# Mutating a minibinder against AcrA

The target is the multidrug efflux pump subunit AcrA from Crossiella, or possibly one domain of it.

Target sequence: MNEPSASERYRAITGQVDEAVRRMQKVDAERAKELSEVVRQAKARHEKAERQLEETEADLKESWREVGNLFYDERWFQMKPLPKPMLPADGLSMEQRTARIKAAQTALEELLRKRGGLIRRRD

Starting binder sequence: NKFQELLDAFLDFLQRAIAAAKQENEGMERAGPGNRRARRRIDRRFRRDVKRALRDVNDAIDRLS

Backbone model:
Amino acid sequence: MNEPSASERYRAITGQVDEAVRRMQKVDAERAKELSEVVRQAKARHEKAERQLEETEADLKESWREVGNLFYDERWFQMKPLPKPMLPADGLSMEQRTARIKAAQTALEELLRKRGGLIRRRD
Amino acid sequence: NKFQELLDAFLDFLQRAIAAAKQENEGMERAGPGNRRARRRIDRRFRRDVKRALRDVNDAIDRLS
């Protein structure tokens, strides 16, 4: 059985090194892709949370204004300005709270309409 | 979370205002349109109940401001 020549050993070693380099480059590329996905998903979650906060704030401001209009002639009814909201920890619970507020506001409007005109057009 | 506290305070106000409005409507039905003394008493109770509920939400705003 003949041993490999010096030239054959050199090519085998060089081939092993080339293969190791390609594997490392592939691992690096796969990790870079994974990290990019993590960053993209984090950005998407942040942007979604910002939109949800903006929508919730807009809904609250409108409800606040509309409830104030239900009592526009009442000098004893003075609502303070809303403070600036902070970023919520859980957008789903904010959505649930907003839905409950809108339902309660609608119920109050109906009850006050029955009082014979408390709900009036406001200037 | 401060914003959740504000939403909860406003919801509490609305629920108390609903209860006050229901009590007023039922009382006005029992009193009838001619009983001006009873109707004035019912209206004063409504205003008192709503004013108390409003004070609590305004106090929450002060804490969160």

All structures and binding effects here are computed, and only experiments could confirm them.

## L to W at position 7

Problem: Binder L7 rests against target L60, M94, R97 and I101. Quick check on mutating it to W: predicted gain, loss, or wash?

Solution: Wash, so the starting design remains the running best. W7 additionally reaches target T56 and E57 and hydrogen-bonds to T98, but binder F3 loses contacts, which may cancel the benefit.

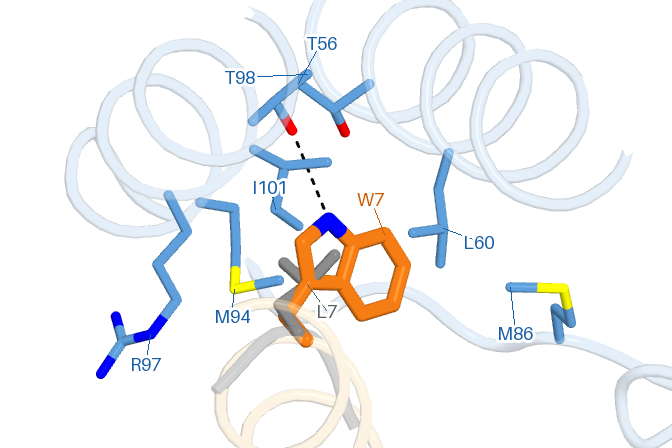
L to W at position 7 near target L60 and T98, with the old side chain gray, the new one orange and target residues blue. The close-ups each come from a single predicted structure, whose polar contacts are dashed; the text follows the consensus of the predictions, so the two can differ.

## F to V at position 3

Problem: Binder F3 touches target L53, T56, L60 and M94. True or false: with V here, predicted binding falls below that of the running best.

Solution: True, it is predicted to bind less well. V3 picks up target M86 but loses T56 and L60, probably because it cannot span the space the ring fills.

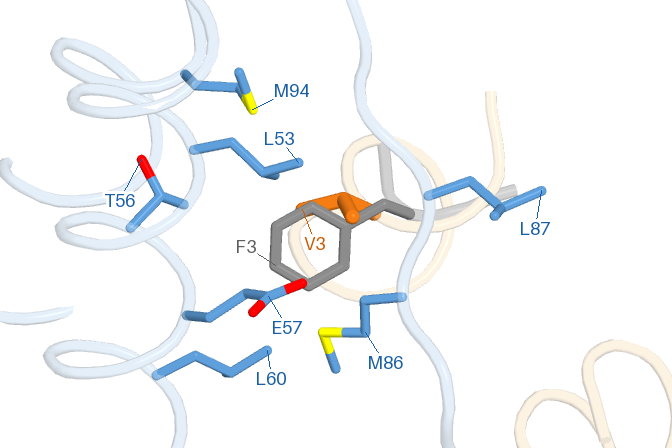
F to V at position 3, with target L53, T56 and L60.

## N to L at position 25

Problem: Binder N25 hydrogen-bonds to the backbone of target L111. Tell me whether the candidate with L here gains or loses predicted affinity.

Solution: Neither; it is about unchanged. L25 lies against target K114 and R115, and this packing may compensate for the missing bond.

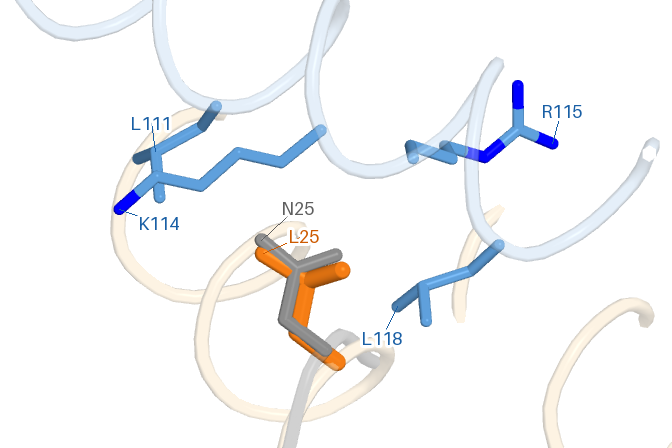
N to L at position 25, with target L111, K114 and R115.

## Q to E at position 4

Problem: Binder Q4 hydrogen-bonds to target S93 and touches M94 and R97. So if I introduce E, does predicted binding go down?

Solution: No, it goes up, and this candidate becomes the running best. E4 leaves target M94 but keeps the S93 bond and forms a salt bridge with R97, a likely source of the gain. Binder N25 also adds contacts with target K114, R115 and L118.

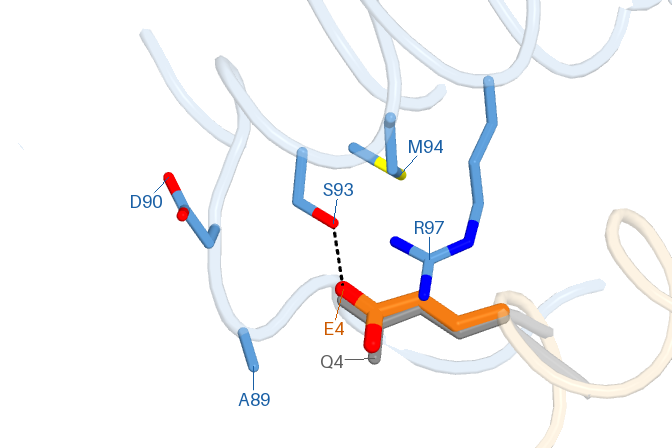
Q to E at position 4, with target S93 and R97.

## A to W at position 21

Problem: Binder A21 sits against target L111. Quick check on W here: predicted gain, loss, or wash?

Solution: A large loss. W21 bonds to the backbone of target L111 and reaches L112, R115 and L118, but binder E24 loses its salt bridge and binder N25 its hydrogen bond. The bulky ring probably disrupts a close fit.

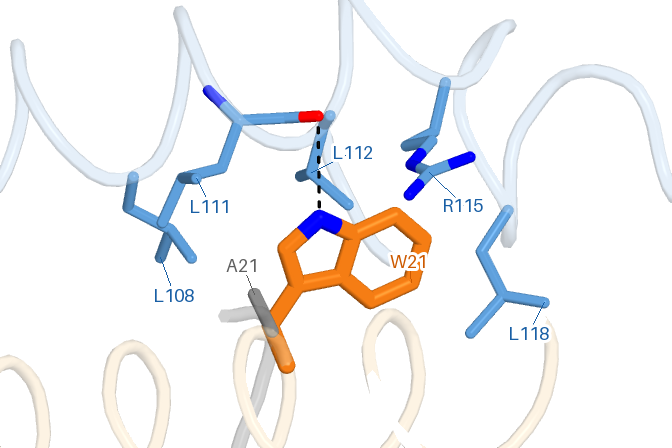
A to W at position 21, with target L111, L112 and R115.

## E to G at position 24

Problem: Binder E24 forms a salt bridge with target R115. True or false: with G here, predicted binding falls short of the running best.

Solution: False; it is predicted to bind about as well, though the mutation is not kept. G24 makes no lasting target contact. The bridge may be dispensable because binder D43 also pairs with target R115.

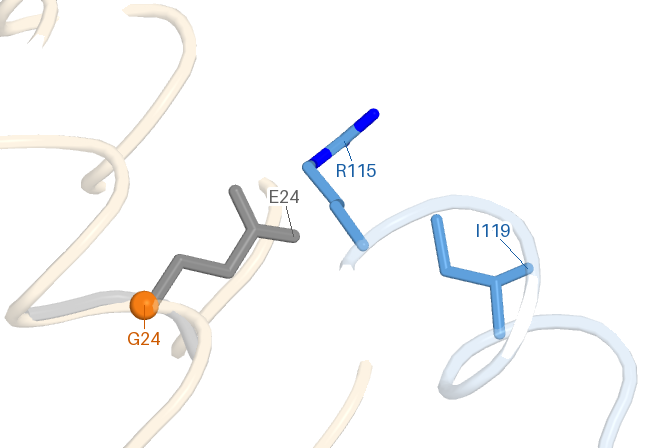
E to G at position 24, with target R115 and I119.

## L to Y at position 14

Problem: Binder L14 nestles among target V67, I101 and A104. Tell me whether the Y candidate gains or loses predicted affinity.

Solution: It loses predicted affinity. Y14 hydrogen-bonds to target S63 and reaches Q105 and L108, but leaves I101. Binder E4 loses its salt bridge, and binder L6 and F10 lose contacts, suggesting that the ring shifts the first helix.

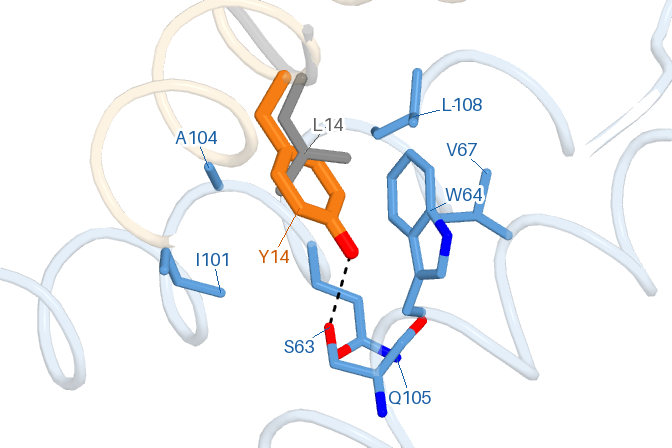
L to Y at position 14, with target S63, V67 and I101.

## I to M at position 18

Problem: Binder I18 meets target A104, L108 and L111. So if I introduce M, does predicted binding go down?

Solution: Yes, it drops. M18 keeps those partners and adds target A107, so its own contacts do not explain the result. Binder N25 and M28 both lose touch with target L118, which may contribute.

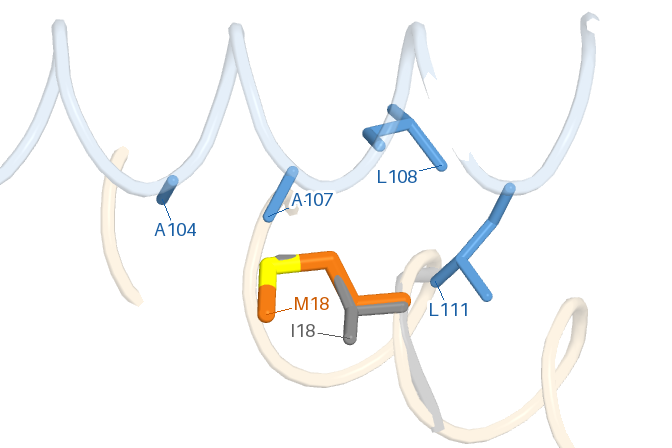
I to M at position 18, with target A104, A107, L108 and L111.

## A to Y at position 21

Problem: Binder A21 touches only target L111. Quick check on Y here: predicted gain, loss, or wash?

Solution: A large loss. Y21 extends to target L112 and R115, while binder N25 loses its hydrogen bond and some packing. As with W, there seems to be too little room for a ring.

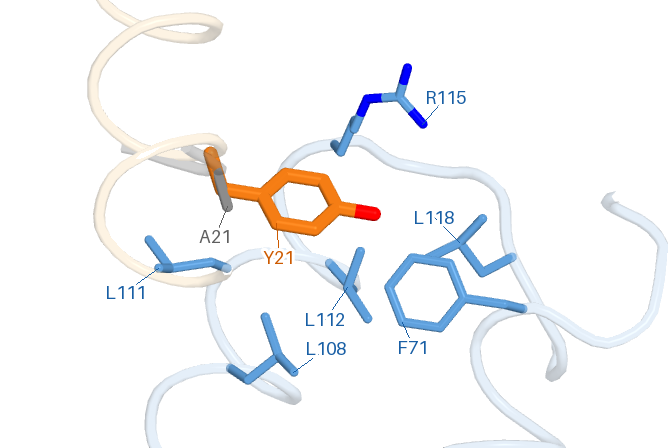
A to Y at position 21, with target L111, L112 and R115.

## I to D at position 61

Problem: Binder I61, on the second helix, leans on target W64 and K80. True or false: with D here, predicted binding is weaker than in the running best.

Solution: True. D61 only grazes target K80, P81 and P83. A short, charged side chain is probably a poor substitute for hydrophobic cover over target W64, even with a lysine nearby.

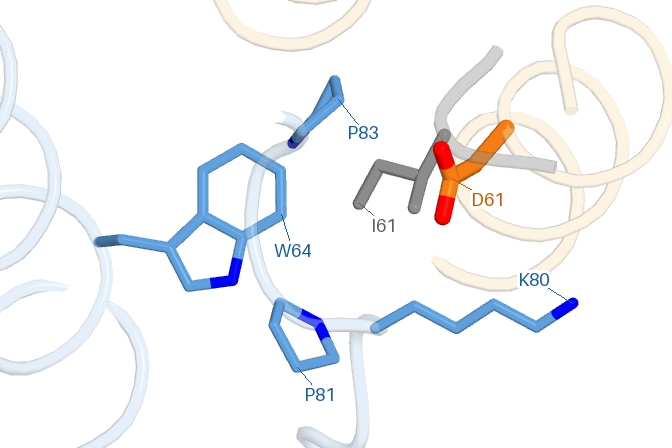
I to D at position 61, with target W64 and K80.

## N to Q at position 58

Problem: Binder N58 hydrogen-bonds to the backbone of target loop residues Q78 and K80. Tell me whether the Q candidate gains or loses predicted affinity.

Solution: It loses predicted affinity. Q58 still touches target K80 but bonds only to Q78. The extra carbon likely puts the amide out of position to bridge both.

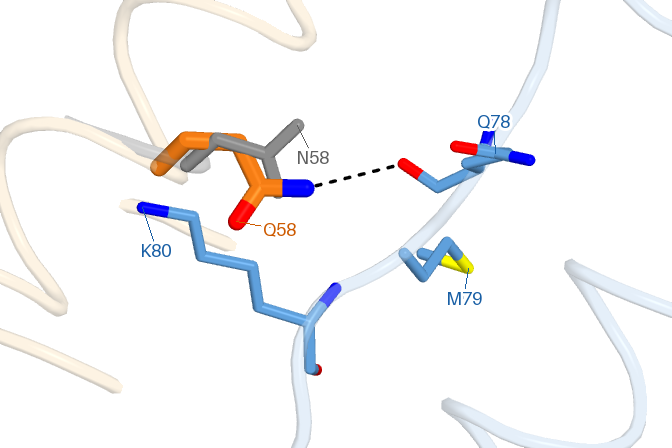
N to Q at position 58, with target Q78 and K80.

## N to I at position 25

Problem: Binder N25 bonds to the backbone of target L111 and now also touches K114, R115 and L118. So if I introduce I, does predicted binding go down?

Solution: No, it holds about steady, and the running best keeps N. I25 packs against the same residues without the bond. As with L, nonpolar contact appears to be a fair exchange.

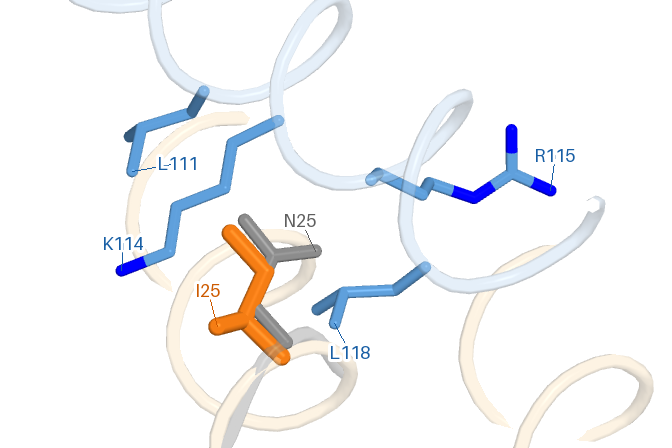
N to I at position 25, with target L111, K114, R115 and L118.

## L to S at position 11

Problem: Binder L11 lies against target R100 and I101. Quick check on S here: predicted gain, loss, or wash?

Solution: Loss. S11 merely brushes target I101, and is probably too small and polar to cover this patch. Farther away, binder E29 loses its salt bridge with target K114.

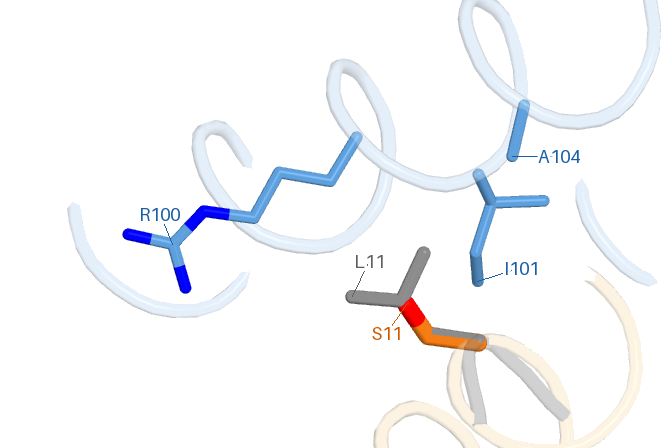
L to S at position 11, with target R100 and I101.

## L to W at position 14

Problem: Binder L14 contacts target V67, I101 and A104. True or false: with W here, the candidate is expected to bind less well than the running best.

Solution: True, by a wide margin. The candidate has no reliable modelled placement, so its contacts are unknown. Together with the Y result, this suggests that large rings overfill the site.

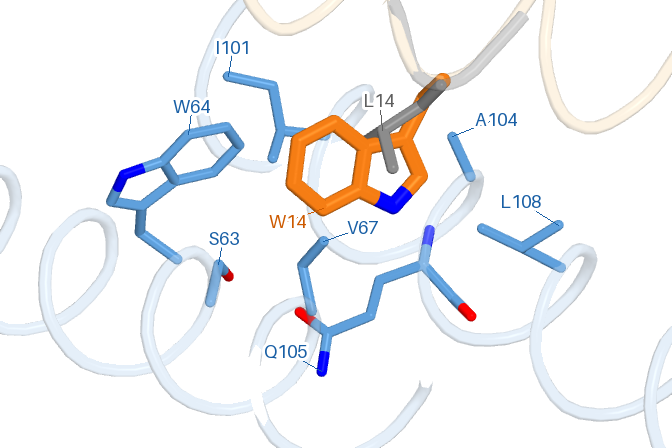
L to W at position 14, with target V67, I101 and A104.

## N to Y at position 58

Problem: Binder N58 bridges the backbone of target Q78 and K80. Tell me whether the Y candidate gains or loses predicted affinity.

Solution: Predicted affinity falls sharply. Y58 touches target W64 and bonds to the K80 backbone, but no longer to Q78. Binder I61 also loses target K80, so the ring may crowd this loop.

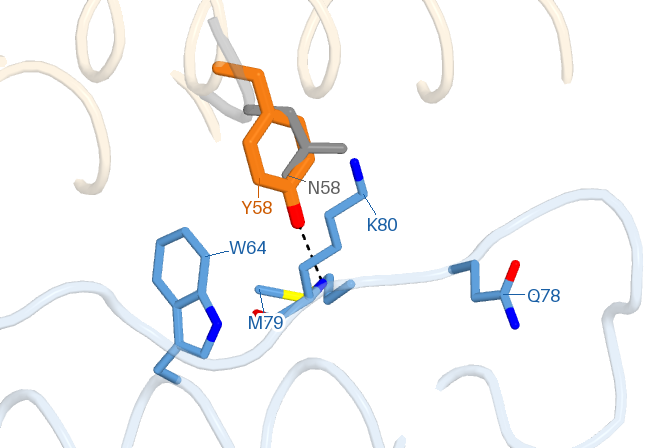
N to Y at position 58, with target W64, Q78 and K80.

## N to D at position 58

Problem: Binder N58 offers its amide to the target backbone at Q78 and K80. So if I introduce D, does predicted binding go down?

Solution: Yes, it drops. D58 still touches target K80, but both bonds disappear. D matches N in size yet lacks its hydrogen-bond donor, which is likely what the loop needs.

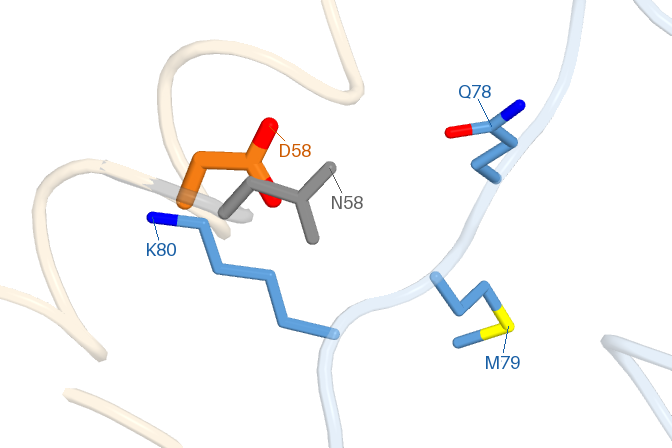
N to D at position 58, with target Q78, M79 and K80.

## V to L at position 57

Problem: Binder V57 touches target W64. Quick check on L here: predicted gain, loss, or wash?

Solution: Gain, and L57 joins E4 in the running best. Target W64 is still its only partner, so the longer side chain may simply fit that ring better. Binder N1 also gains a hydrogen bond to the backbone of target P88.

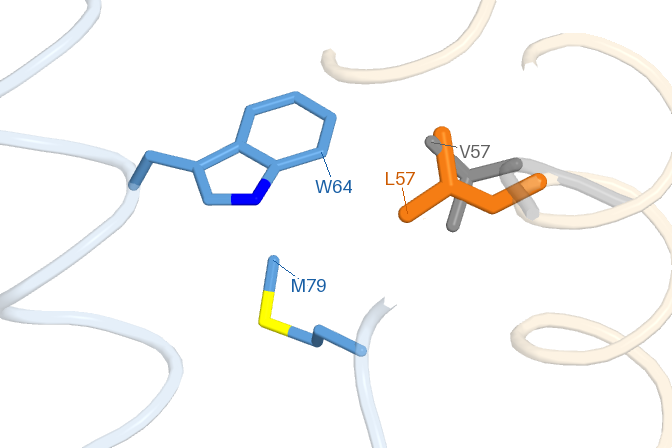
V to L at position 57, with target W64 and M79.

## E to L at position 4

Problem: Binder E4 touches target A89, hydrogen-bonds to S93 and forms a salt bridge with R97. True or false: with L here, predicted binding falls below that of the running best.

Solution: False; it is predicted to bind better and becomes the running best. L4 packs against target A89, S93, M94 and R97. Although E improves on Q, hydrophobic packing apparently serves better still, perhaps because binder D8 already pairs with target R97.

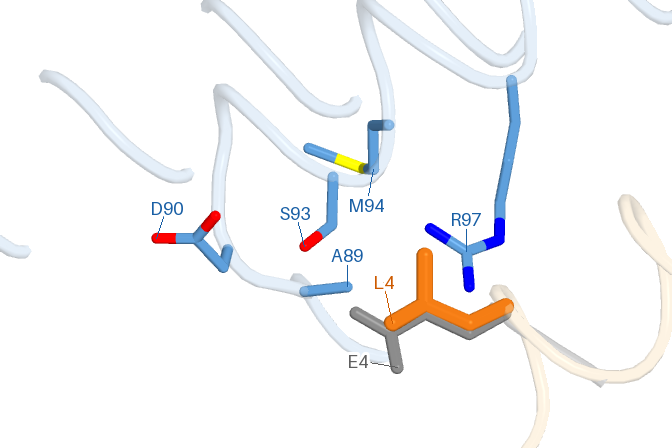
E to L at position 4, with target A89, S93, M94 and R97.

## The overall best design

The best candidate carries Q to L at position 4 and V to L at position 57. It is predicted to bind far better than the start, with a confidently modelled interface.

Final binder sequence: NKFLELLDAFLDFLQRAIAAAKQENEGMERAGPGNRRARRRIDRRFRRDVKRALRDLNDAIDRLS

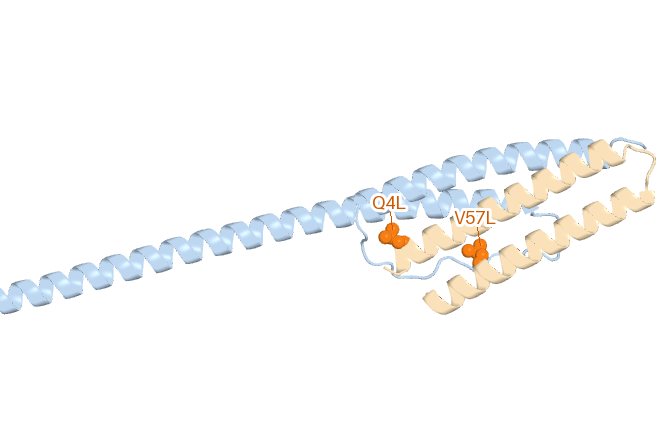
The whole final complex, with the target pale blue, the binder pale orange and the side chains that differ from the start as orange spheres.

## What this target wants from a binder

The predictions favor a closely fitted hydrophobic face on the binder's first helix: aromatic F3, with aliphatic L4, L11, L14 and I18. On the second helix, they favor L57 and I61 against target W64, and N58 bonding to the target backbone at Q78 and K80. Binder F10, F46, V50 and L54 add packing, while D8, D43 and D62 form salt bridges, though no candidate tests these positions.

Binder position 7 tolerates W, 24 tolerates G, and 25 tolerates L or I. The predictions disfavor large rings at 14, 21 and 58, with small A preferred at 21. They also disfavor trimming F3 to V, placing short polar residues at 11 or 61, and even mild changes such as M at 18 or Q or D at 58.